# Designing an antibody against a DUF1488 family protein

The surface covered by this antibody runs from a helix, across a group of strands, to a loop near the end of the chain. It belongs to a DUF1488 family protein from Hyphomicrobiales, and it mixes hydrophobic side chains with charges of both signs.

Target sequence: MGSYRISVRRDIALAEFSVGVHDESCKSLARVDALSTMHAKKVARDLISLVRRRDPDGVFTVRRDLRPTA

Starting antibody Fv: VH: QVQLQQSGAELARPGASVKLSCKATGYDLINLNIQWVKQRPGQGMEWIGAIFLALGYTRYTQKFKGKATLTADKSSSTAFMQLRSLASEDSAVYYCARRYNFDYKDYFDYWGQGTTLTVSS VL: QAVVTQESALTTSPGETVTLTCRSSTGAVRPGNYPNWVQEKPDHLFTGLIGGTSNRVPGVPARFSGSLIGDKAALTITGAQTEDEAIYFCALRYKGQWVFGGGTKLTVL

Computed backbone of the complex, before any changes:
């Protein structure tokens, strides 16, 4: 049983979102662009579903990951 | 280890449709965010769109909406691009590339060898 | 629609430092445009070099570096080699789409 983190990144400069999933060692498994907060929620659910096919008992947490524009 | 193998050269008539393929090997489907790029001699390169193979999510440049359709066969890790209503300006070399967009990095790391499309009347 | 502009051609010599630039028609190039650099060699051999301004693709030689200089993205080759003779494309991200420049033909004499 693995622990996974869903991160929602907002790129303010591009007015875009992306949704990533990481394992407990912080290895990135996937990241998918999203056009809105609503789209990002759907993407998060779909990514959780995708990972659960591989780890049915996986535990997921969701975090907001605000990316600074440097 | 990731390889992107594109389908062979195509010859088509104006008005026809063609379906180009990009088979990925050596990677998990969840890692495949495939980009499509058009290159004409002297015209530079144009980004057509992208597909995230595992979920089938697509995005297109406005110019290519209605011209290009991106699909995937998940079981074979193959991305496809269909081009419809072919005209002479569609003659080009078409590339697929993988986008790596993790950890605030964002680059095109693996490229296919290209597929040459010739549209002749 | 945004236009990305690069020098059409540059010439350098082995051992020299050369800088290629990438300009956006919409204003200053920012980190949020995720400047990308791609090398094309004969026969249609494409290799990703840099993305997100300065992040080298694994396996790319350290002589390739990326930065923002003034309002432009820049690719710097420190100690150019004869095998670096190629066409170099930059790409900038705008609202979930990518726009490529016209490419810079680098000659190494």

Every structure and binding outcome here comes from a predictive model, not from measurement. Antibody residues carry H: or L: for the heavy or light chain and are numbered sequentially along each; unprefixed residues are the target's. Each step alters the template, the best design so far, and is compared with it.

## The helix and the central strands

Step 1. H:Leu55 rests on Asp46, Leu47 and Leu50, and H:Phe102 on Ser28, Ala30 and Arg31. What does H:p.Leu55Phe + H:p.Phe102Leu do?

Prediction: Binding is about level, and the template stays. Both replacements keep the old partners, and H:Leu102 adds Leu29, suggesting some latitude in hydrophobic shape.

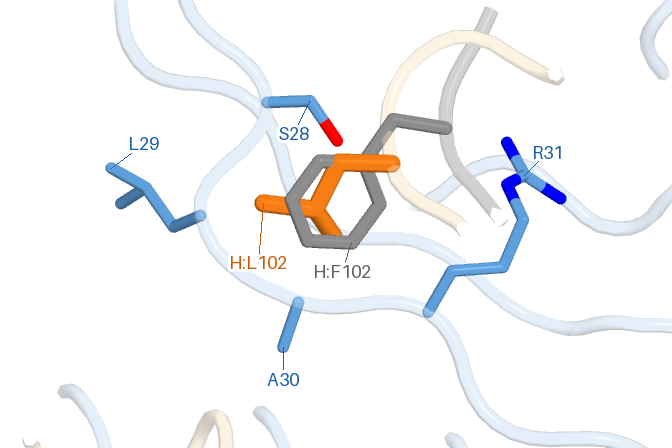
H:p.Phe102Leu beside Ser28, Leu29, Ala30 and Arg31, with the old side chain gray, the new one orange and target residues blue. These views use one predicted model apiece and draw its polar contacts as dashes; some don't hold up in repeat predictions, and the text doesn't count them.

Step 2. H:Asn101 lies against Arg31 and hydrogen-bonds to its backbone, while H:Leu55 covers the helix. How does H:p.Leu55Glu + H:p.Asn101Tyr fare?

Prediction: It comes out far behind, with no reliable placement on the target. A carboxylate facing Asp46 and two leucines is a plausible cause, though the tyrosine may contribute.

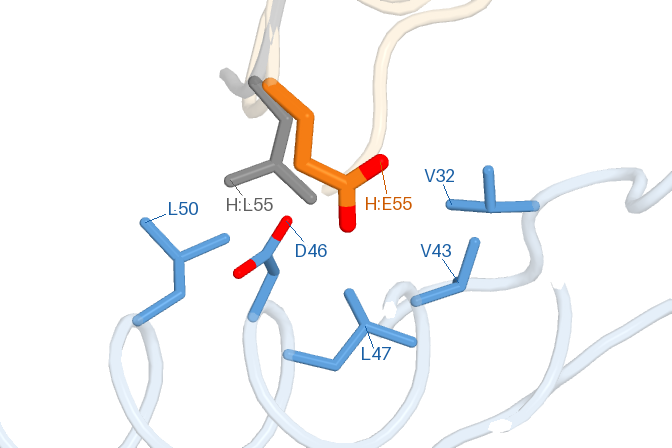
H:p.Leu55Glu, laid onto the template's pose, near Asp46, Leu47 and Leu50.

Step 3. H:Asn101 and H:Phe102 both meet Arg31, and L:Gly32 grazes Asp11 and Leu14. What follows from H:p.Asn101Phe + H:p.Phe102Asp + L:p.Gly32Tyr?

Prediction: The model expects tighter binding, and this becomes the template. H:Phe101 lies on Ser18 and Arg31, L:Tyr32 covers Leu14, and H:Asp102 makes little contact. The unchanged H:Asp103 gains a salt bridge to Arg31 and hydrogen bonds to Arg9 and His22. New packing and a better-seated loop may both help.

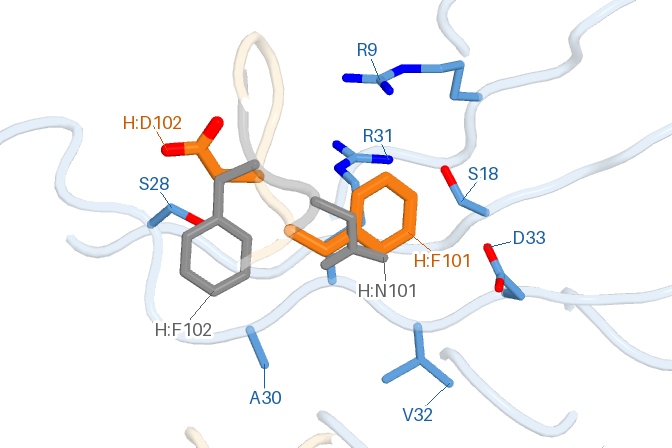
H:p.Asn101Phe + H:p.Phe102Asp near Arg9, Ser18, Ser28 and Arg31.

Step 4. H:Phe52 touches Val32, H:Leu55 covers the helix, and L:Tyr34 brushes Arg9. Where does H:p.Phe52Glu + H:p.Leu55Val + L:p.Tyr34His land?

Prediction: Behind the template. H:Glu52 still meets Val32, but H:Val55 loses the helix leucines and L:His34 has no lasting partner. Thinner hydrophobic cover may be responsible, along with H:Lys74 approaching the like-charged Arg53.

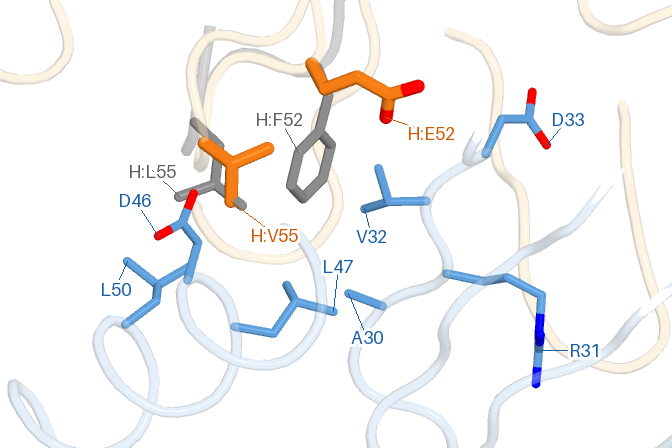
H:p.Leu55Val + H:p.Phe52Glu near Val32, Asp46, Leu47 and Leu50.

Step 5. H:Phe101 sits on Ser18 and Arg31, while H:Asp102 only skims Arg9, Ser28 and Arg31. What about H:p.Phe101Tyr + H:p.Asp102Tyr?

Prediction: Modelled binding weakens. H:Tyr101 adds a hydrogen bond to Asp33 and H:Tyr102 reaches Ser28 and Ala30, but H:Asp103 loses its links to Arg9 and Arg31. The new contacts may cost a neighbour more valuable ones.

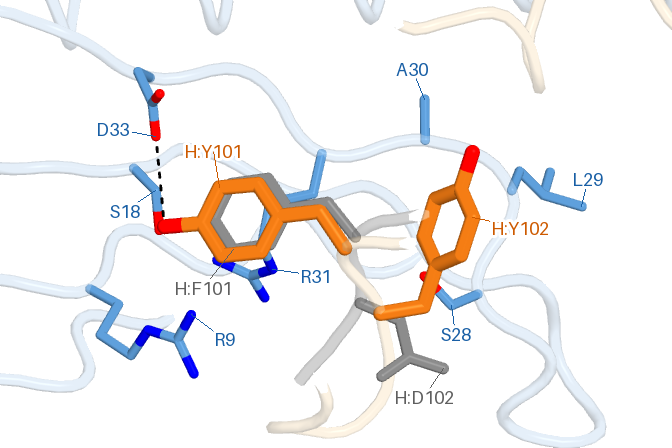
H:p.Phe101Tyr + H:p.Asp102Tyr near Ser18, Ser28, Ala30, Arg31 and Asp33.

## The acidic residues and the rim

Step 6. H:Tyr57 lies against Val32 and Val43 and hydrogen-bonds to Asp46; H:Arg99 forms a salt bridge with Asp33. How does H:p.Tyr57Arg + H:p.Arg99Asn compare?

Prediction: It is far less likely to bind, by the model, which finds no dependable pose. Hydrophobic packing and a charge pair are both disturbed, and either could be responsible.

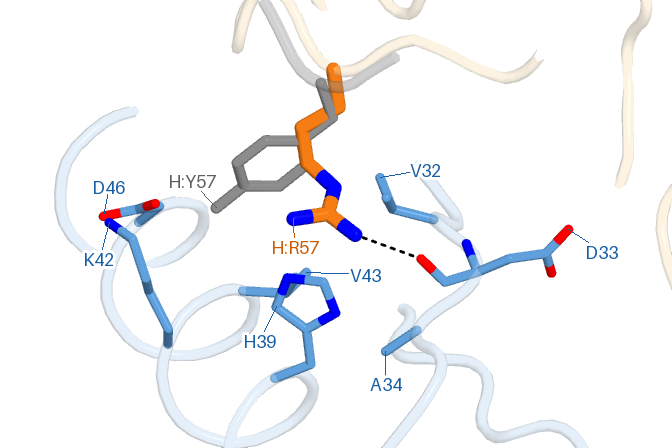
H:p.Tyr57Arg near Val32, Lys42, Val43 and Asp46.

Step 7. H:Asn31 has only slight contact with Leu29, as H:Asp102 does with the strands. What comes of H:p.Asn31Tyr + H:p.Asp102Tyr?

Prediction: Binding is expected to suffer greatly, and no convincing complex forms. Two large rings may crowd the interface; a residue with little contact does not necessarily have room to grow.

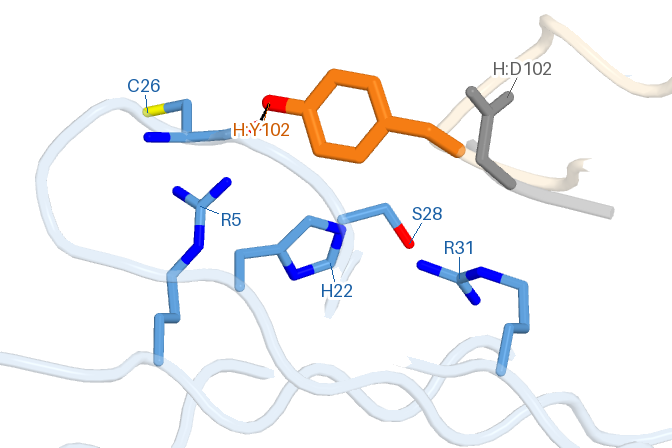
H:p.Asp102Tyr near His22, Cys26, Ser28 and Arg31.

Step 8. H:Tyr57 engages Val32, Val43 and Asp46, and L:Tyr32 covers Leu14. What is the effect of H:p.Tyr57Leu + L:p.Tyr32Phe?

Prediction: Little changes, so the template stands. H:Leu57 retains only Val43, and L:Phe32 stays on Leu14. Apparently neither hydroxyl is essential, even though one bonds to Asp46.

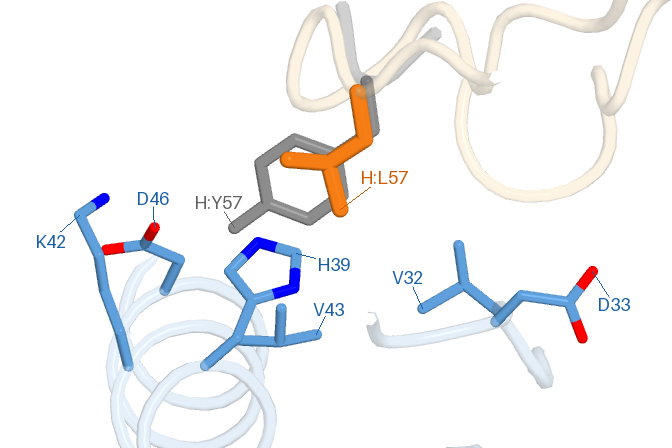
H:p.Tyr57Leu near Val32, Val43 and Asp46.

Step 9. H:Arg99 pairs with Asp33, L:Arg93 with both Glu16 and Asp33, and L:Lys95 grazes Glu16. What happens with H:p.Arg99Glu + L:p.Arg93Ser + L:p.Lys95Arg?

Prediction: The variant falls far behind, and the model cannot place it with confidence. Removing both arginines from Asp33 while bringing in an acid probably turns attraction into repulsion.

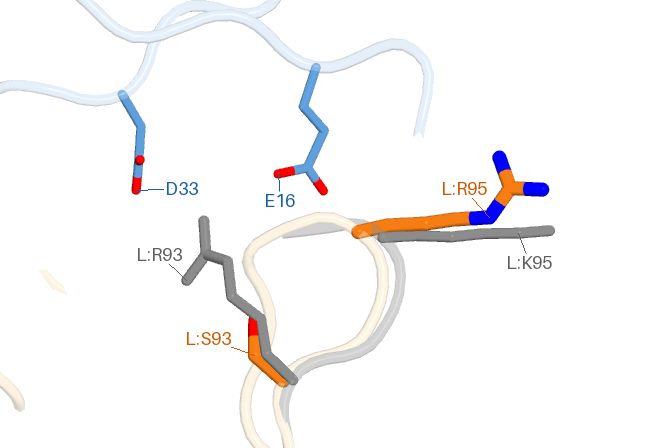
L:p.Lys95Arg + L:p.Arg93Ser, laid onto the template's pose, near Glu16 and Asp33.

Step 10. H:Asn33 just reaches Arg31, and L:Pro31 just reaches Ala70. Where does H:p.Asn33Asp + L:p.Pro31Thr land?

Prediction: Ahead, making it the new template. Neither new residue holds a persistent contact here, so the contacts do not explain the gain.

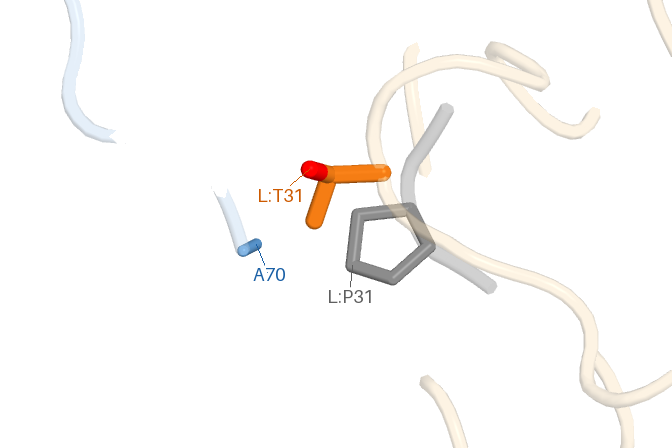
L:p.Pro31Thr beside Ala70.

## CDR-H3 and its neighbours

Step 11. H:Phe101 covers Ser18 and Arg31. H:Asp103 pairs with Arg31, hydrogen-bonds to His22 and, through backbone, to Arg9 and Arg67, but sits near the like-charged Asp65. What does H:p.Phe101Asn + H:p.Asp103Ser do?

Prediction: It is expected to impair binding. H:Asn101 loses Ser18, and H:Ser103 keeps only hydrogen bonds to Arg9 and Arg31. Relief from Asp65 seemingly cannot repay the lost ring and salt bridge.

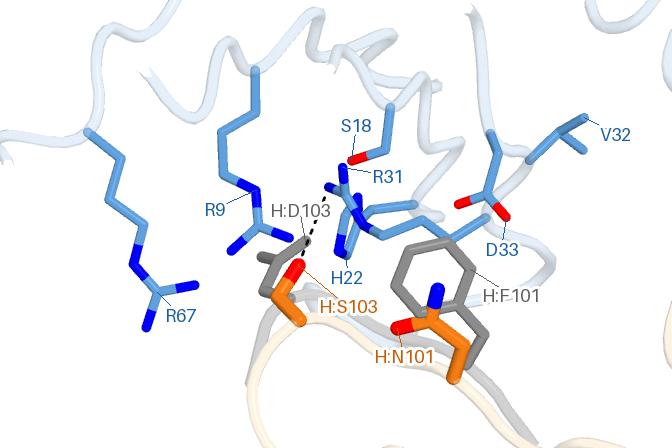
H:p.Asp103Ser + H:p.Phe101Asn near Arg9, Ser18, His22, Arg31 and Arg67.

Step 12. H:Tyr100 brushes Ser28, H:Phe101 occupies its strand site, and L:Tyr34 hydrogen-bonds to Arg9. How does H:p.Tyr100Trp + H:p.Phe101Pro + L:p.Tyr34Ile fare?

Prediction: Modelled binding is weaker. H:Trp100 gains nothing, H:Pro101 trades Ser18 for Ser28 and Ala30, and L:Ile34 lets go of Arg9. The shifted packing or the missing bond could account for it.

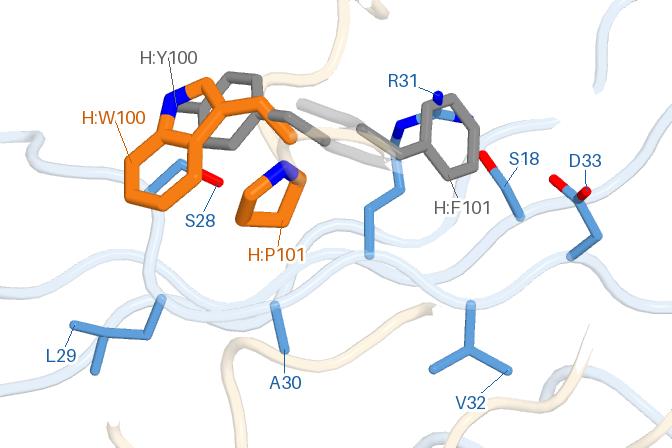
H:p.Phe101Pro + H:p.Tyr100Trp near Ser18, Ser28, Ala30 and Arg31.

Step 13. H:Asp28 forms a salt bridge with Arg54, H:Phe101 lies on Ser18 and Arg31, and L:Tyr32 on Leu14. What about H:p.Asp28Thr + H:p.Phe101Asn + L:p.Tyr32Gly?

Prediction: This design trails the template. The salt bridge disappears, H:Asn101 keeps only Arg31, and L:Gly32 hardly reaches Leu14. All three losses may contribute.

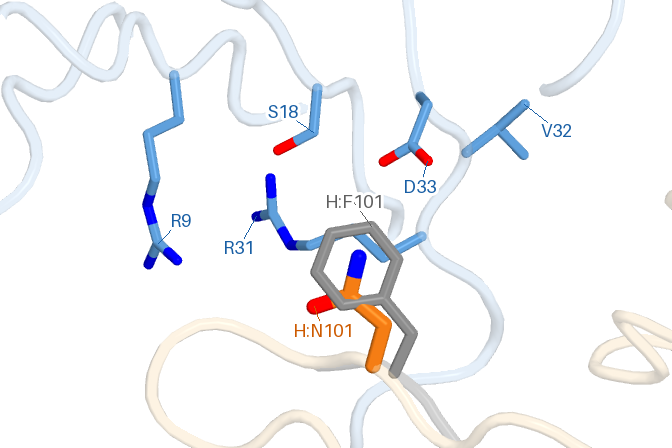
H:p.Phe101Asn near Ser18, Arg31 and Asp33.

Step 14. With the rings of H:Phe101 on the strands and L:Tyr32 on Leu14, what follows from H:p.Phe101Glu + L:p.Tyr32Leu?

Prediction: Binding is expected to be much weaker. H:Glu101 gains a salt bridge to Arg9 but lies close to Asp33, while L:Leu32 leaves Leu14 for Thr69. Repulsion and lost packing probably outweigh the new charge pair.

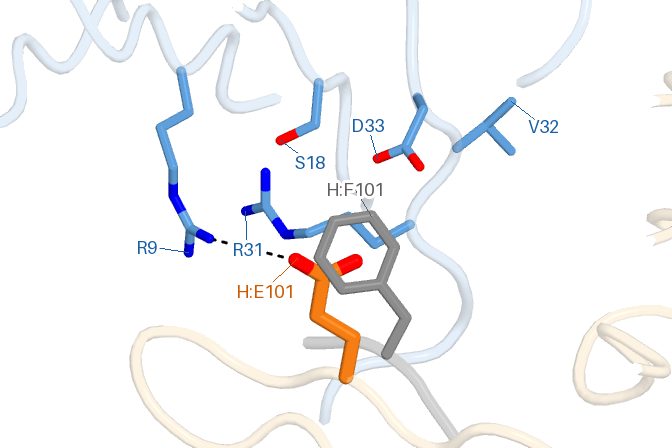
H:p.Phe101Glu near Arg9, Ser18, Arg31 and Asp33.

## The helix and the loop beside it

Step 15. H:Leu55 covers the helix leucines, H:Tyr57 engages Val32, Val43 and Asp46, and H:Tyr100 skims Ser28. How does H:p.Leu55Phe + H:p.Tyr57Trp + H:p.Tyr100Arg compare?

Prediction: It comes out far behind. H:Phe55 keeps its partners, but H:Trp57 shifts to His39 and Lys42, and H:Arg100 finds no stable contact. Since H:Phe55 is tolerated in step 1, the other substitutions, or two large rings together, are likelier causes.

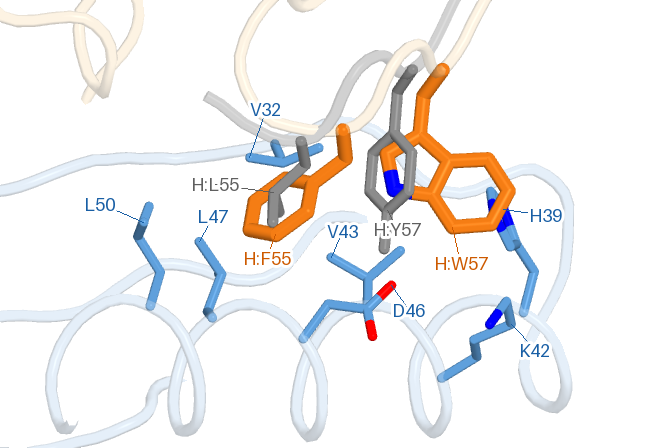
H:p.Tyr57Trp + H:p.Leu55Phe near His39, Lys42, Val43, Asp46 and Leu50.

Step 16. H:Arg59 lightly touches Asp33, Ala34 and Leu35, and L:Gly96 has no regular partner. What comes of H:p.Arg59Trp + L:p.Gly96Arg?

Prediction: The pair is expected to improve binding and is carried into the template. H:Trp59 settles on all three residues, and L:Arg96 lies against Asp33 and Leu35. Together they probably bury a loosely covered patch while keeping positive charge near Asp33.

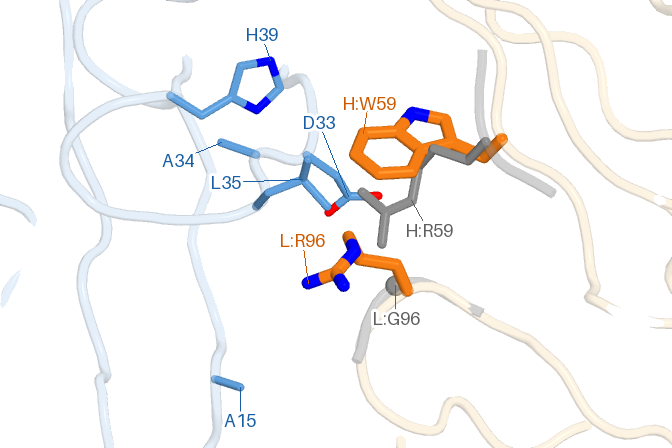
H:p.Arg59Trp + L:p.Gly96Arg near Asp33, Ala34 and Leu35.

Step 17. H:Asn31 hydrogen-bonds to the Leu29 backbone, and L:Arg93 pairs with Asp33. What is the effect of H:p.Asn31Ser + L:p.Arg93Tyr?

Prediction: The variant is less likely to bind, by the model. H:Ser31 loses its bond, while L:Tyr93 hydrogen-bonds to Glu16 and Asp33. A neutral hydroxyl may serve these acids less well than a positive charge.

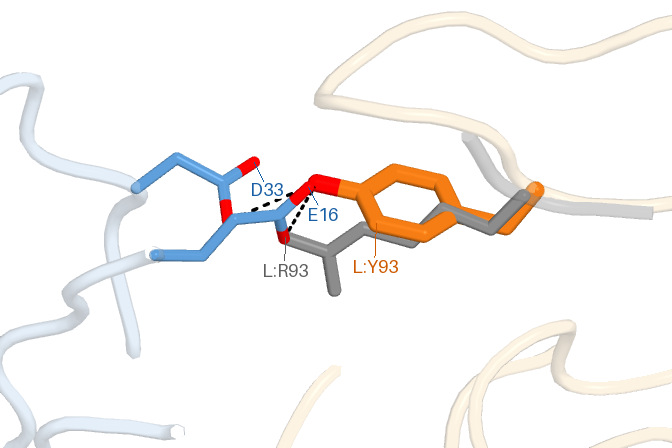
L:p.Arg93Tyr near Glu16 and Asp33.

Step 18. H:Ile30 nestles among Ala30, Leu50 and Arg54, and H:Tyr57 meets Val32, Val43 and Asp46. What happens with H:p.Ile30Thr + H:p.Tyr57Ile?

Prediction: Modelled binding declines. Both replacements make only glancing contact, and H:Leu55 loses Leu50. Shorter, branched side chains seem to loosen the hold on the helix.

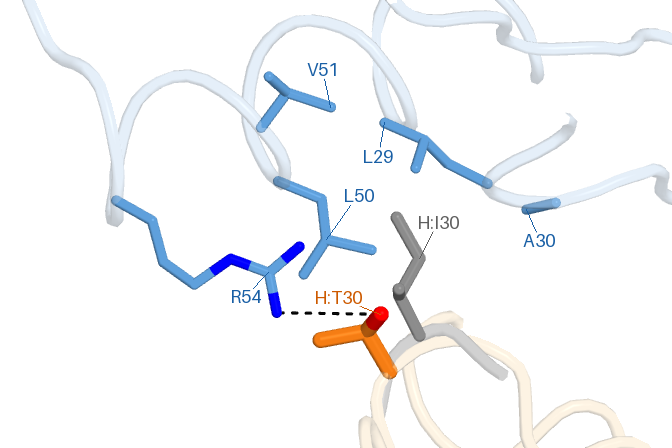
H:p.Ile30Thr near Ala30, Leu50 and Arg54.

## The whole interface

The best design comes from step 16, includes the substitutions of steps 3 and 10, and is predicted to bind far better than the start, with a confidently modelled interface.

Final antibody Fv: VH: QVQLQQSGAELARPGASVKLSCKATGYDLINLDIQWVKQRPGQGMEWIGAIFLALGYTWYTQKFKGKATLTADKSSSTAFMQLRSLASEDSAVYYCARRYFDDYKDYFDYWGQGTTLTVSS VL: QAVVTQESALTTSPGETVTLTCRSSTGAVRTYNYPNWVQEKPDHLFTGLIGGTSNRVPGVPARFSGSLIGDKAALTITGAQTEDEAIYFCALRYKRQWVFGGGTKLTVL

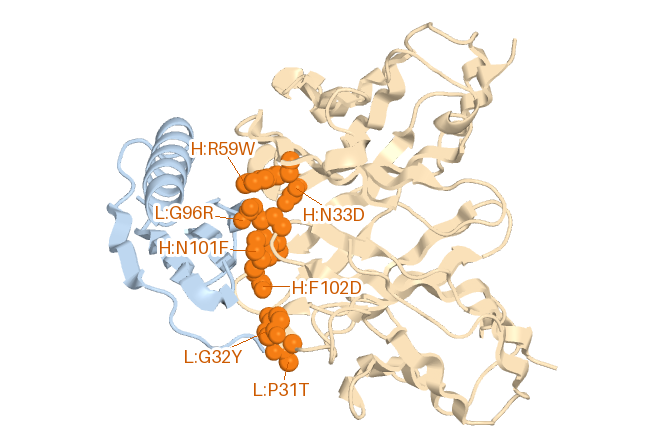
The final complex, with the target pale blue, the antibody pale orange and the side chains that differ from the start as orange spheres.

What does this target want? Because the substitutions come in groups, individual roles remain inferences. The predictions favor hydrophobic cover across Ala30, Val32 and the helix: isoleucine at H:30, phenylalanine at H:52, leucine or phenylalanine at H:55, and tyrosine or leucine at H:57. They also favor phenylalanine at H:101 over Ser18 and Arg31, an aromatic ring at L:32 over Leu14, and H:Trp59 with L:Arg96 around Leu35.

Among polar contacts, they favor arginines at H:99 and L:93 facing Asp33, and aspartates at H:28 and H:103 facing Arg54 and Arg31. H:Asn31 and L:Tyr34 supply hydrogen bonds to the Leu29 backbone and to Arg9.

The predictions count against acids facing Asp33 or Asp46, shortened side chains over the helix, and added bulk at H:31, H:57 or H:102. They also caution against pursuing a new hydrogen bond or salt bridge at the expense of the packing and charge pairs around it.